Antibody Fv edits against a Mop domain-containing protein

The site on this Mop domain-containing protein posed a mixed chemical problem: strands rich in hydrophobic side chains lay beside a helix and loop carrying both acids and bases. Structures and binding outcomes here are all predictions, with no affinity measurements behind them.

Target sequence: MHVSARNVLKGRVKKINEGSVNTEVIIDVGGAEIVSVITKSSAEELKIEEGGEVYAVIKASNVMLGVDH

Starting Fv: VH: QVHLVQSGSELKKPGASVKVSCKASGYDIELLVIKWVRQAPGQGLEWMGWIVAVLGKTAYAQGFTGRFVFSLDTSVDTAFLEISSLKTEDTGIYYCATNPGDNDVMIINLLSPMTVWGRGTLVTVSS VL: QSVLTQPPSASGTPGQSVNISCSGSSSNFGKLDIYWYQQLPGTAPKLLIYRNDKRRSGVPDRFSGSKSDTSASLAISGLRSEDEADYYCATTEKENARTLFGGGTKLTVL

Modelled complex:
């Protein structure tokens, strides 16, 4: 059984912070930033570049809710 | 690890239709950019277009905007290429391909190259 | 329309080096990222080189890519009989994420 992804956010790569193993990709999605961590090789092979248009995809089960009391 | 498993060879007559399948194992096909590539006998690779279910988007190369239809059935993680009104010049090997990136983190870049390929499906159209 | 042009064939003997060229029809070639695919006889293509000069994991270091503003090249040193294959350069254009393949180069190892 697959859980359909419900959170698709069109954005533009604002910043790429390359590490030795992982790369942090900061995506501007209009009024917010999404931070994604992928492997360095995956970022390079996916052609993730500053200024590039991308889609961040977040499964509904991975969205955590916080509330103020 | 993503694998693309394509359906077997097809022998068809002109005017018939064919539906080639491409099953993704090890990943949700809904999240993949599935690209289709044709290779006529003895010829080079020819990009046909792509489909991405989660974006609700498709694109077809020039020359493939009519009789060629991409679709998906995400319940069985399978992409399809349907070719209607088959012509003898449709004879060739049809590949599906994708770039899954990391399995745990999803960034879709439509410009990404093809890193995982199916074995190809031979479609032969002859009278 | 953009076109990637490759020589139709290339050849060498075991131990030799060969280069396979790839050039574009448009002045925008310098801005393209070039990828190289190997297609062994009877098999699906395999990505060797991405983003002009980066070798995929598991690809022998005798394969290398280079790129200028007007052309790209796949270099194969220390040729082996198993390198006999078709080689395609490719790129993806921003408009409709269109993939262009070169016409392919048939490499024969004599």
């Amino acid at each position: 059984m697959h859980v359909s992804a419900r959170n698709v956010l069109k954005g533009r790569v604002k910043k790429i912070n390359e590490g030795s193993v992982n790369t942090e990709v900061i995506i501007d999605v209009g009024g917010a930033e999404i931070v994604s961590v992928i492997t360095k090789s995956s970022a390079e092979e996916l052609k993730i570049e500053e200024g590039g248009e991308v889609y961040a995809v977040i499964k509904a089960s991975n969205v955590m809710l916080g509330v103020d009391h | 690890q993503v694998h693309l498993v394509q359906s077997g060879s097809e022998l068809k007559k002109p005017g018939a239709s064919v539906k080639v399948s491409c099953k993704a194992s090890g990943y949700d096909i809904e999240l993949l950019v599935i690209k289709w590539v044709r290779q006529a006998p003895g010829q080079g690779l020819e990009w046909m277009g792509w489909i991405v279910a989660v974006l609700g988007k498709t694109a077809y190369a020039q020359g493939f905007t009519g009789r060629f239809v991409f679709s998906l059935d995400t319940s069985v993680d399978t992409a399809f290429l349907e070719i209607s009104s088959l012509k003898t010049e449709d004879t060739g090997i049809y590949y599906c391909a994708t770039n899954p990136g990391d399995n745990d983190v999803m960034i879709i870049n439509l410009l990404s190259p093809m890193t995982v390929w199916g074995r190809g499906t031979l479609v032969t159209v002859s009278s | 329309q953009s076109v990637l042009t490759q020589p139709p064939s290339a050849s060498g003997t075991p131990g030799q080096s060969v280069n396979i060229s790839c050039s574009g029809s448009s002045s925008n070639f310098g801005k393209l990222d070039i990828y190289w695919y190997q297609q062994l006889p009877g098999t699906a293509p395999k990505l060797l080189i991405y983003r002009n000069d980066k070798r995929r994991s598991g690809v022998p270091d005798r394969f290398s890519g280079s790129k200028s503003d007007t052309s790209a090249s796949l270099a194969i040193s220390g040729l082996r009989s198993e390198d006999e294959a078709d080689y395609y350069c490719a790129t993806t254009e921003k408009e409709n994420a269109r993939t262009l393949f070169g016409g392919g180069t048939k490499l024969t190892v004599l």

HC and LC mark the binder's heavy and light chains, each numbered sequentially; unprefixed residues belong to the target. The starting design served as the first running best.

Mutant 1. HC V54Y + HC D102E + LC R51L. HC Val54 grazed Ala5 and Val8, HC Asp102 hydrogen-bonded to Thr39 and Ser42, and LC Arg51 formed a salt bridge with Glu49. This variant lost much of its predicted affinity. No reliable pose emerged; leucine cannot form that bridge, and glutamate may have overreached Thr39.

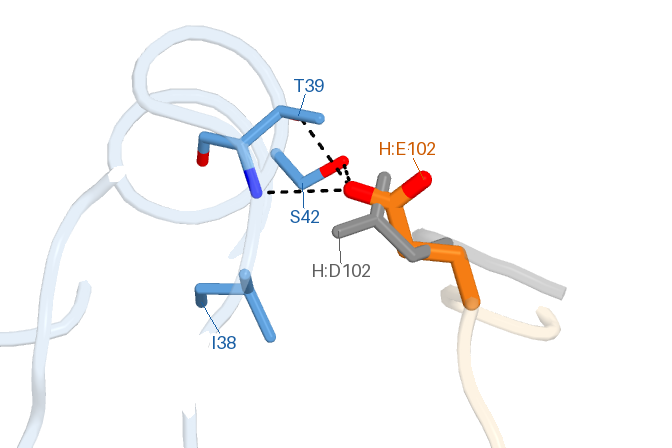
HC D102E (old side chain gray, new orange) with target Ile38, Thr39 and Ser42 (blue). Dashes in these pictures mark polar contacts in a single prediction; the discussion ignores those that don't recur across predictions.

Mutant 2. HC D28S + HC K57T + HC I107T. HC Asp28 hydrogen-bonded to His2, HC Lys57 leaned on Tyr55, and HC Ile107 nestled among Val25, Ile27, Ser36, Ile38 and Val54. The edits rendered the modelled binder less sticky. Its placement was uncertain, but a smaller, polar threonine probably suited that greasy pocket poorly.

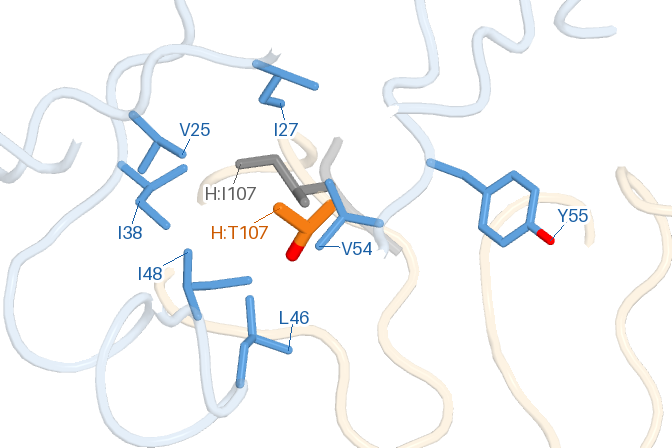
HC I107T laid onto the earlier pose, with target Val25, Ile27, Ile38 and Val54.

Mutant 3. HC V105I + HC N109W + LC Y50R. HC Val105 had no stable contact, HC Asn109 hydrogen-bonded to the Leu46 and Lys47 backbone, and LC Tyr50 lay against Glu44 and Glu45. The mutant was expected to bind less avidly than the running best. No pose was trustworthy; tryptophan may have been too bulky to replace the small amide.

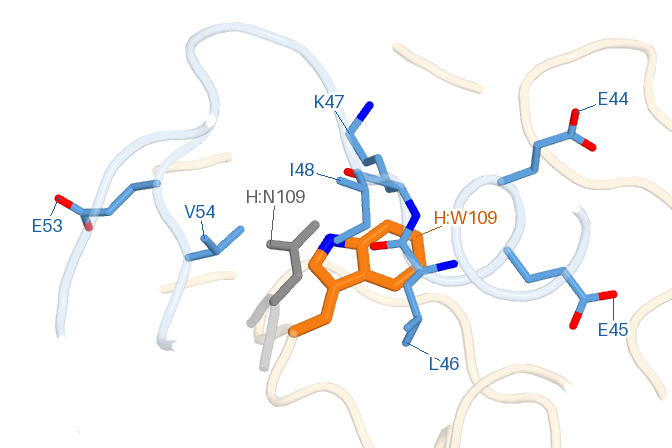
HC N109W laid onto the earlier pose, with target Leu46, Lys47 and Val54.

Mutant 4. HC L55I + HC N103G + LC E95K. HC Leu55 touched Val8 and Tyr55, while HC Asn103 and LC Glu95 had no lasting partners. Predicted annotation: affinity-enhancing, making this the running best. HC Ile55 kept only Tyr55, HC Gly103 brushed Val37 and Ile38, and LC Lys95 stayed free. HC Val105 now met Ser36 and Ile58, its backbone hydrogen-bonding to Ser36. Glycine may have let CDR-H3 settle closer, though no edit was isolated.

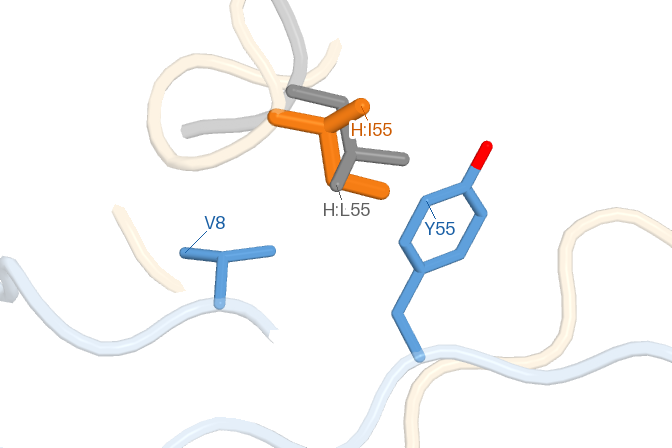
HC L55I with target Val8 and Tyr55.

Mutant 5. HC N109D + LC D33T + LC R56K. HC Asn109 bonded to the Leu46 and Lys47 backbone; LC Asp33 and LC Arg56 formed salt bridges with Lys47 and Glu45, respectively. Computed affinity fell sharply. The pose was unresolved. Aspartate cannot donate hydrogen bonds to backbone carbonyls as asparagine can, and threonine lacks the charge to pair with Lys47; either could have contributed.

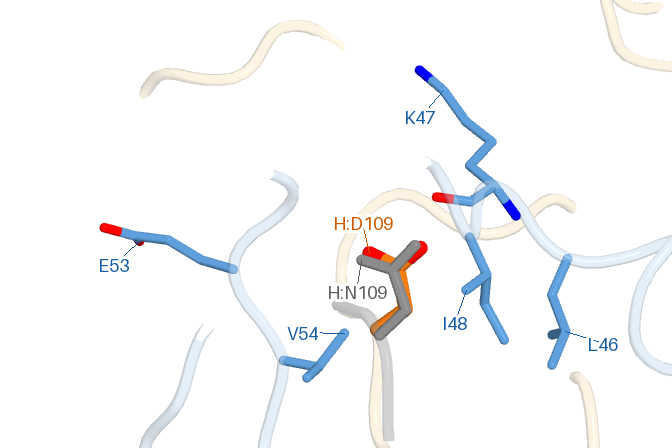
HC N109D with target Leu46, Lys47 and Val54.

Mutant 6. HC M106I. HC Met106 paired backbone to backbone with Val57. The edit rendered the binder stickier in the prediction and was carried forward. That hydrogen bond persisted, and HC Val105 gained contact with Ala56. Isoleucine is β-branched and favors extended backbone, so it plausibly steadied CDR-H3 along the target strand.

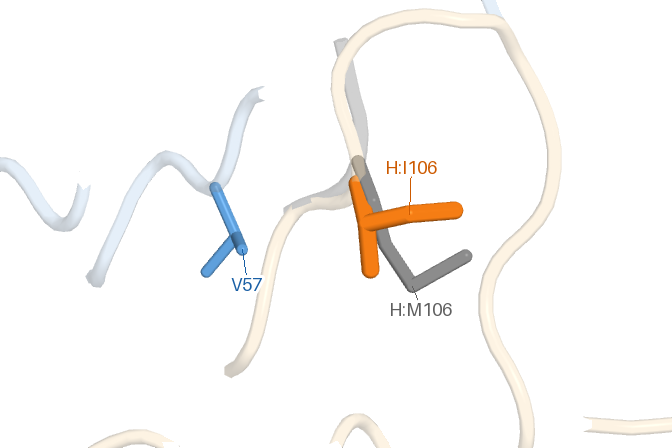
HC M106I with target Val57.

Mutant 7. HC G101F + HC D102G + HC I106E. HC Gly101 skimmed Ser42 and Leu46, HC Asp102 hydrogen-bonded to Thr39 and Ser42, and HC Ile106 paired with Val57. The mutant was expected to bind far less avidly than the running best. HC Phe101 reached Ile38 and Leu46, and HC Glu106 retained the pairing, but HC Gly102 only grazed Val37 and Ile38. The new packing apparently could not offset lost hydrogen bonds or a poorer strand former.

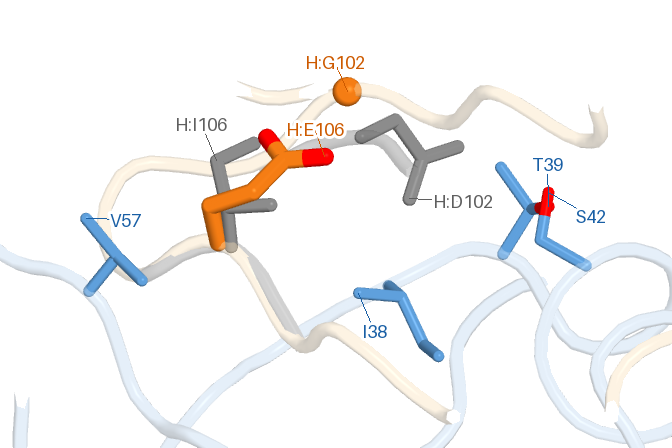
HC D102G + HC I106E with target Ile38, Thr39, Ser42 and Val57.

Mutant 8. HC N99V. HC Asn99 hydrogen-bonded to the Glu45 backbone and touched Leu46. Predicted annotation: roughly affinity-neutral, leaving the running best unchanged. HC Val99 kept only Leu46, where a nonpolar surface may have compensated for the missing bond.

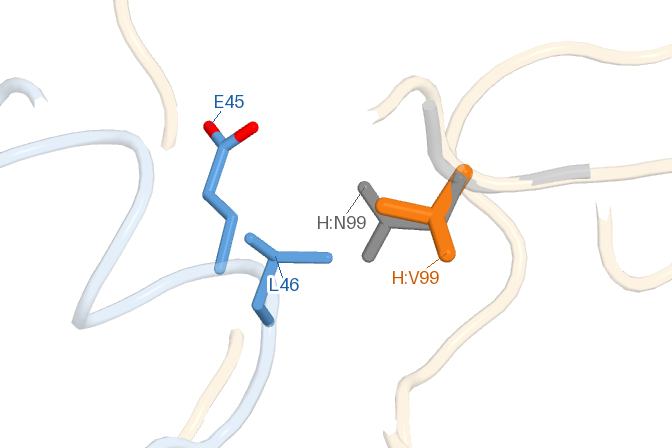
HC N99V with target Glu45 and Leu46.

Mutant 9. HC S112A. HC Ser112 rested against Leu46. The variant kept about the same predicted affinity and was not adopted. HC Ala112 made the same contact, suggesting that the hydroxyl added little.

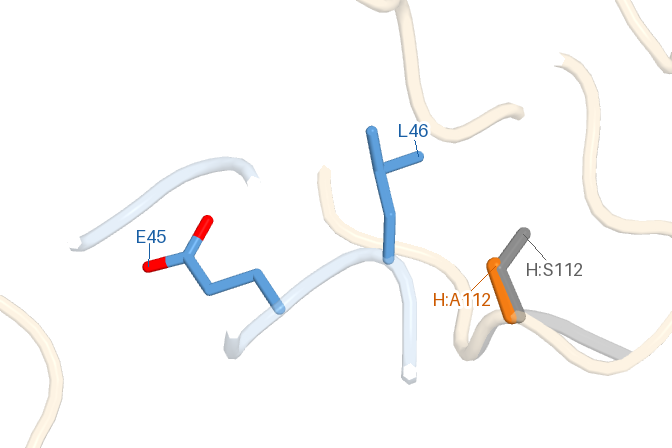
HC S112A with target Glu45 and Leu46.

Mutant 10. HC T58Q + HC N99V + HC S112A. HC Thr58 had no stable contact, HC Asn99 bonded to the Glu45 backbone, and both it and HC Ser112 touched Leu46. Together the edits rendered the modelled binder stickier, giving a new running best. HC Val99 and HC Ala112 met Leu46, HC Gln58 stayed free, and LC Arg51 gained a hydrogen bond to the Ile48 backbone. Two individually neutral edits may have cooperated around Leu46, but HC T58Q was never tested alone.

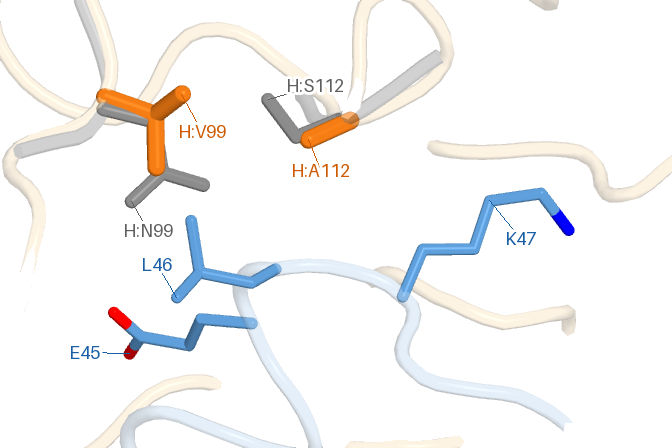
HC N99V + HC S112A with target Glu45, Leu46 and Lys47.

Mutant 11. HC E30D + HC A112L + LC Y50Q. HC Glu30 hydrogen-bonded to Ser4, HC Ala112 touched Leu46, and LC Tyr50 bonded to Glu44 and lay against Glu45. Binding was predicted to be much less avid than for the running best. HC Asp30 switched to a salt bridge with Arg6, and LC Gln50 bonded to Glu45 instead of Glu44. HC Leu112 met Glu45 and Leu46 while HC Val99 lost Leu46, suggesting crowding.

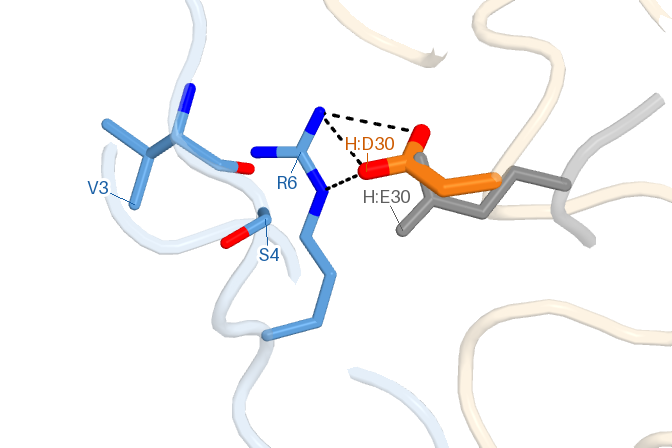
HC E30D with target Val3, Ser4 and Arg6.

Mutant 12. HC G56S + HC V105T + LC D33E. HC Gly56 had no steady partner, HC Val105 contacted Ile34, Ser36, Ala56 and Ile58, and LC Asp33 paired with Lys47. Predicted annotation: affinity-reducing. HC Ser56 stayed free and LC Glu33 kept the bridge, but HC Thr105 lost Ile34 and HC Lys57 lost its hydrogen bond to Tyr55. A hydroxyl may have fitted the largely nonpolar patch poorly.

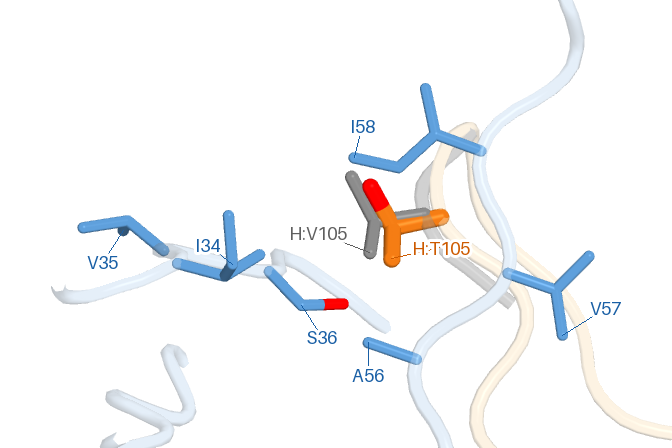
HC V105T with target Ile34, Ser36, Ala56 and Ile58.

Mutant 13. HC E30Y + HC I108V + LC R56D. HC Glu30 bonded to Ser4, HC Ile108 paired with the Tyr55 backbone and touched Val57, and LC Arg56 bridged to Glu45. The variant suffered a large loss of computed affinity. HC Tyr30 merely touched Ala5, and HC Val108 kept the pairing without reaching Val57. LC Asp56 faced Glu45 with like charge, a likely penalty, and the LC Arg51 bridge to Glu49 also disappeared.

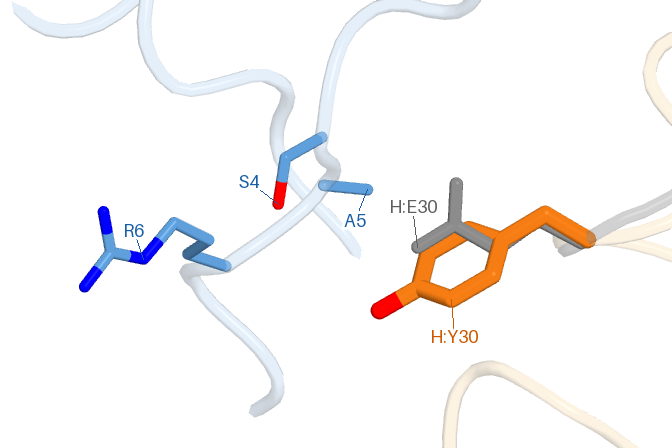
HC E30Y with target Ser4, Ala5 and Arg6.

Mutant 14. HC I106L + HC N109K + LC D33N. HC Ile106 paired with Val57, HC Asn109 bonded to the Leu46 and Lys47 backbone, and LC Asp33 bridged to Lys47. The edits left the binder far less sticky in the model. No dependable pose was found. Adding a positive charge near Lys47 while removing its acidic partner may have been costly, as may losing β-branching.

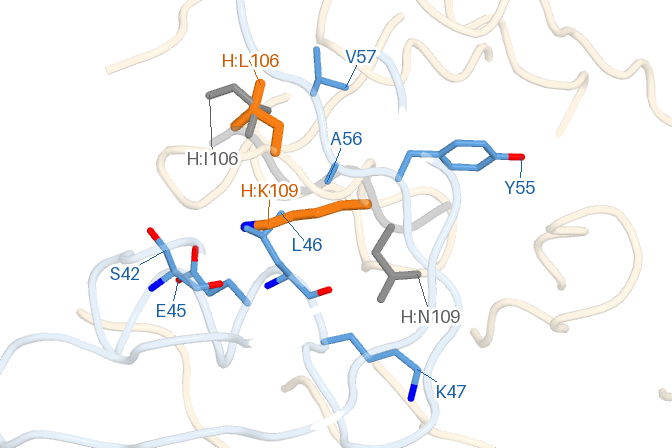
HC N109K + HC I106L laid onto the earlier pose, with target Leu46, Lys47 and Val57.

Mutant 15. HC L31V + LC D33L + LC R51Q. HC Leu31 grazed Val57 and Lys59, LC Asp33 bridged to Lys47, and LC Arg51 engaged Glu49 and the Ile48 backbone. The mutant was expected to bind less avidly than the running best. HC Val31 brushed Val57, LC Leu33 only leaned on Lys47, and LC Gln51 bonded to the Glu44 backbone. Neutral contacts apparently substituted poorly for salt bridges.

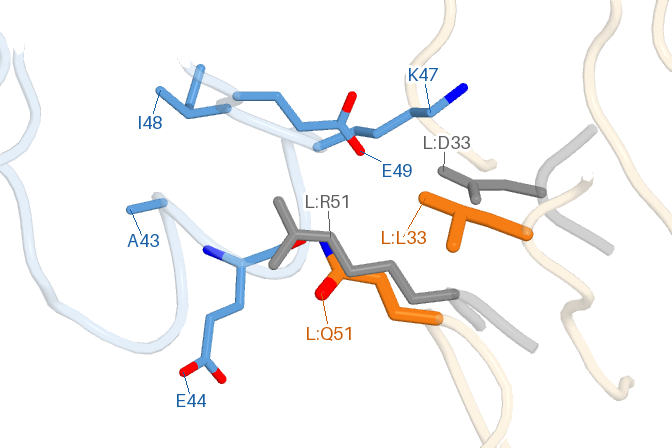
LC R51Q + LC D33L with target Glu44, Lys47, Ile48 and Glu49.

Mutant 16. HC P100L + HC I107H + LC R51K. HC Pro100 skimmed Leu46, HC Ile107 filled the Val25 and Ile27 pocket, and LC Arg51 held Ile48 and Glu49. Predicted annotation: strongly affinity-reducing. The complex could not be placed reliably. Histidine, polar like the earlier threonine, probably mismatched the pocket, though losing proline could also have loosened CDR-H3.

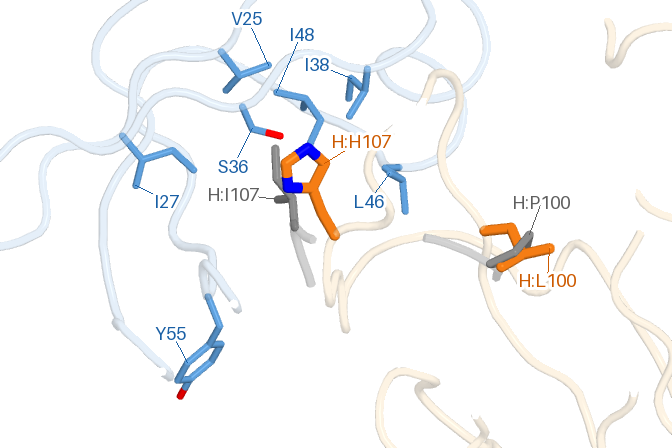
HC I107H + HC P100L laid onto the earlier pose, with target Val25, Ile27 and Leu46.

Mutant 17. HC D28S + HC I55K + LC R56G. HC Asp28 bridged to Lys59, HC Ile55 rested on Tyr55, and LC Arg56 bridged to Glu45. Predicted affinity dropped steeply. HC Ser28 and LC Gly56 had no stable partners, and HC Lys55 shifted to Val8. Losing both salt bridges and the Tyr55 contact probably explained the decline.

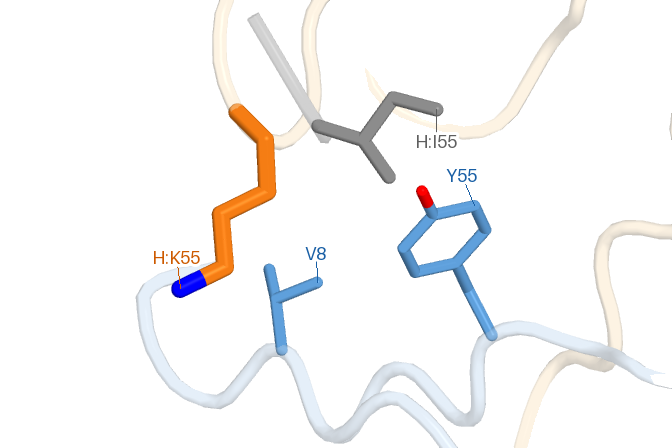
HC I55K with target Val8 and Tyr55.

Mutant 10 was the best design overall, with a confidently modelled interface and far better predicted binding than the start. It carried HC L55I + HC T58Q + HC N99V + HC N103G + HC M106I + HC S112A + LC E95K.

Final Fv: VH: QVHLVQSGSELKKPGASVKVSCKASGYDIELLVIKWVRQAPGQGLEWMGWIVAVIGKQAYAQGFTGRFVFSLDTSVDTAFLEISSLKTEDTGIYYCATVPGDGDVIIINLLAPMTVWGRGTLVTVSS VL: QSVLTQPPSASGTPGQSVNISCSGSSSNFGKLDIYWYQQLPGTAPKLLIYRNDKRRSGVPDRFSGSKSDTSASLAISGLRSEDEADYYCATTEKKNARTLFGGGTKLTVL

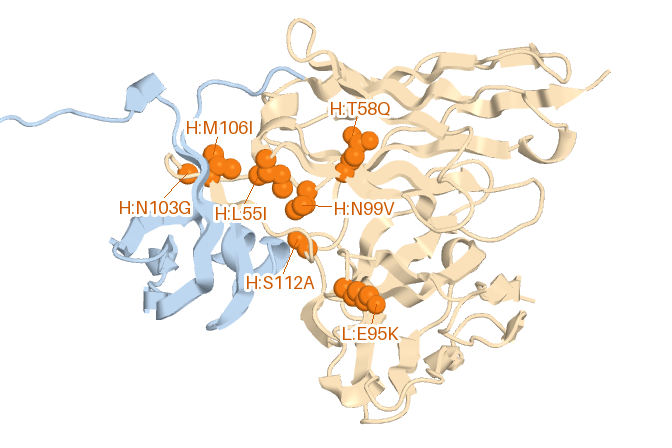
The final complex, target pale blue and binder pale orange, with side chains differing from the start as orange spheres.

The predictions favored a CDR-H3 that paired with the target strand at Tyr55 and Val57, using isoleucines at HC 106 and 108. Aliphatic side chains at HC 105 and 107 covered the Ile34 and Ile58 patch and the Val25 and Ile27 pocket, while small nonpolar ones at HC 99 and 112 met Leu46. Polar anchoring came from HC Asp102 at Thr39 and Ser42, HC Asn109 at the Leu46 and Lys47 backbone, HC Glu30 at Ser4, and LC Tyr50 at Glu44. Complementary charges completed the interface: HC Asp28 with Lys59, LC Asp33 with Lys47, LC Arg51 with Glu49, and LC Arg56 with Glu45.

The predictions disfavored polar groups at HC 105 and 107, bulk at HC 112, replacement of HC Asp102 or HC Asn109, and neutralized or reversed salt-bridge partners. These warnings all came from combined edits, so each position's share remained an inference.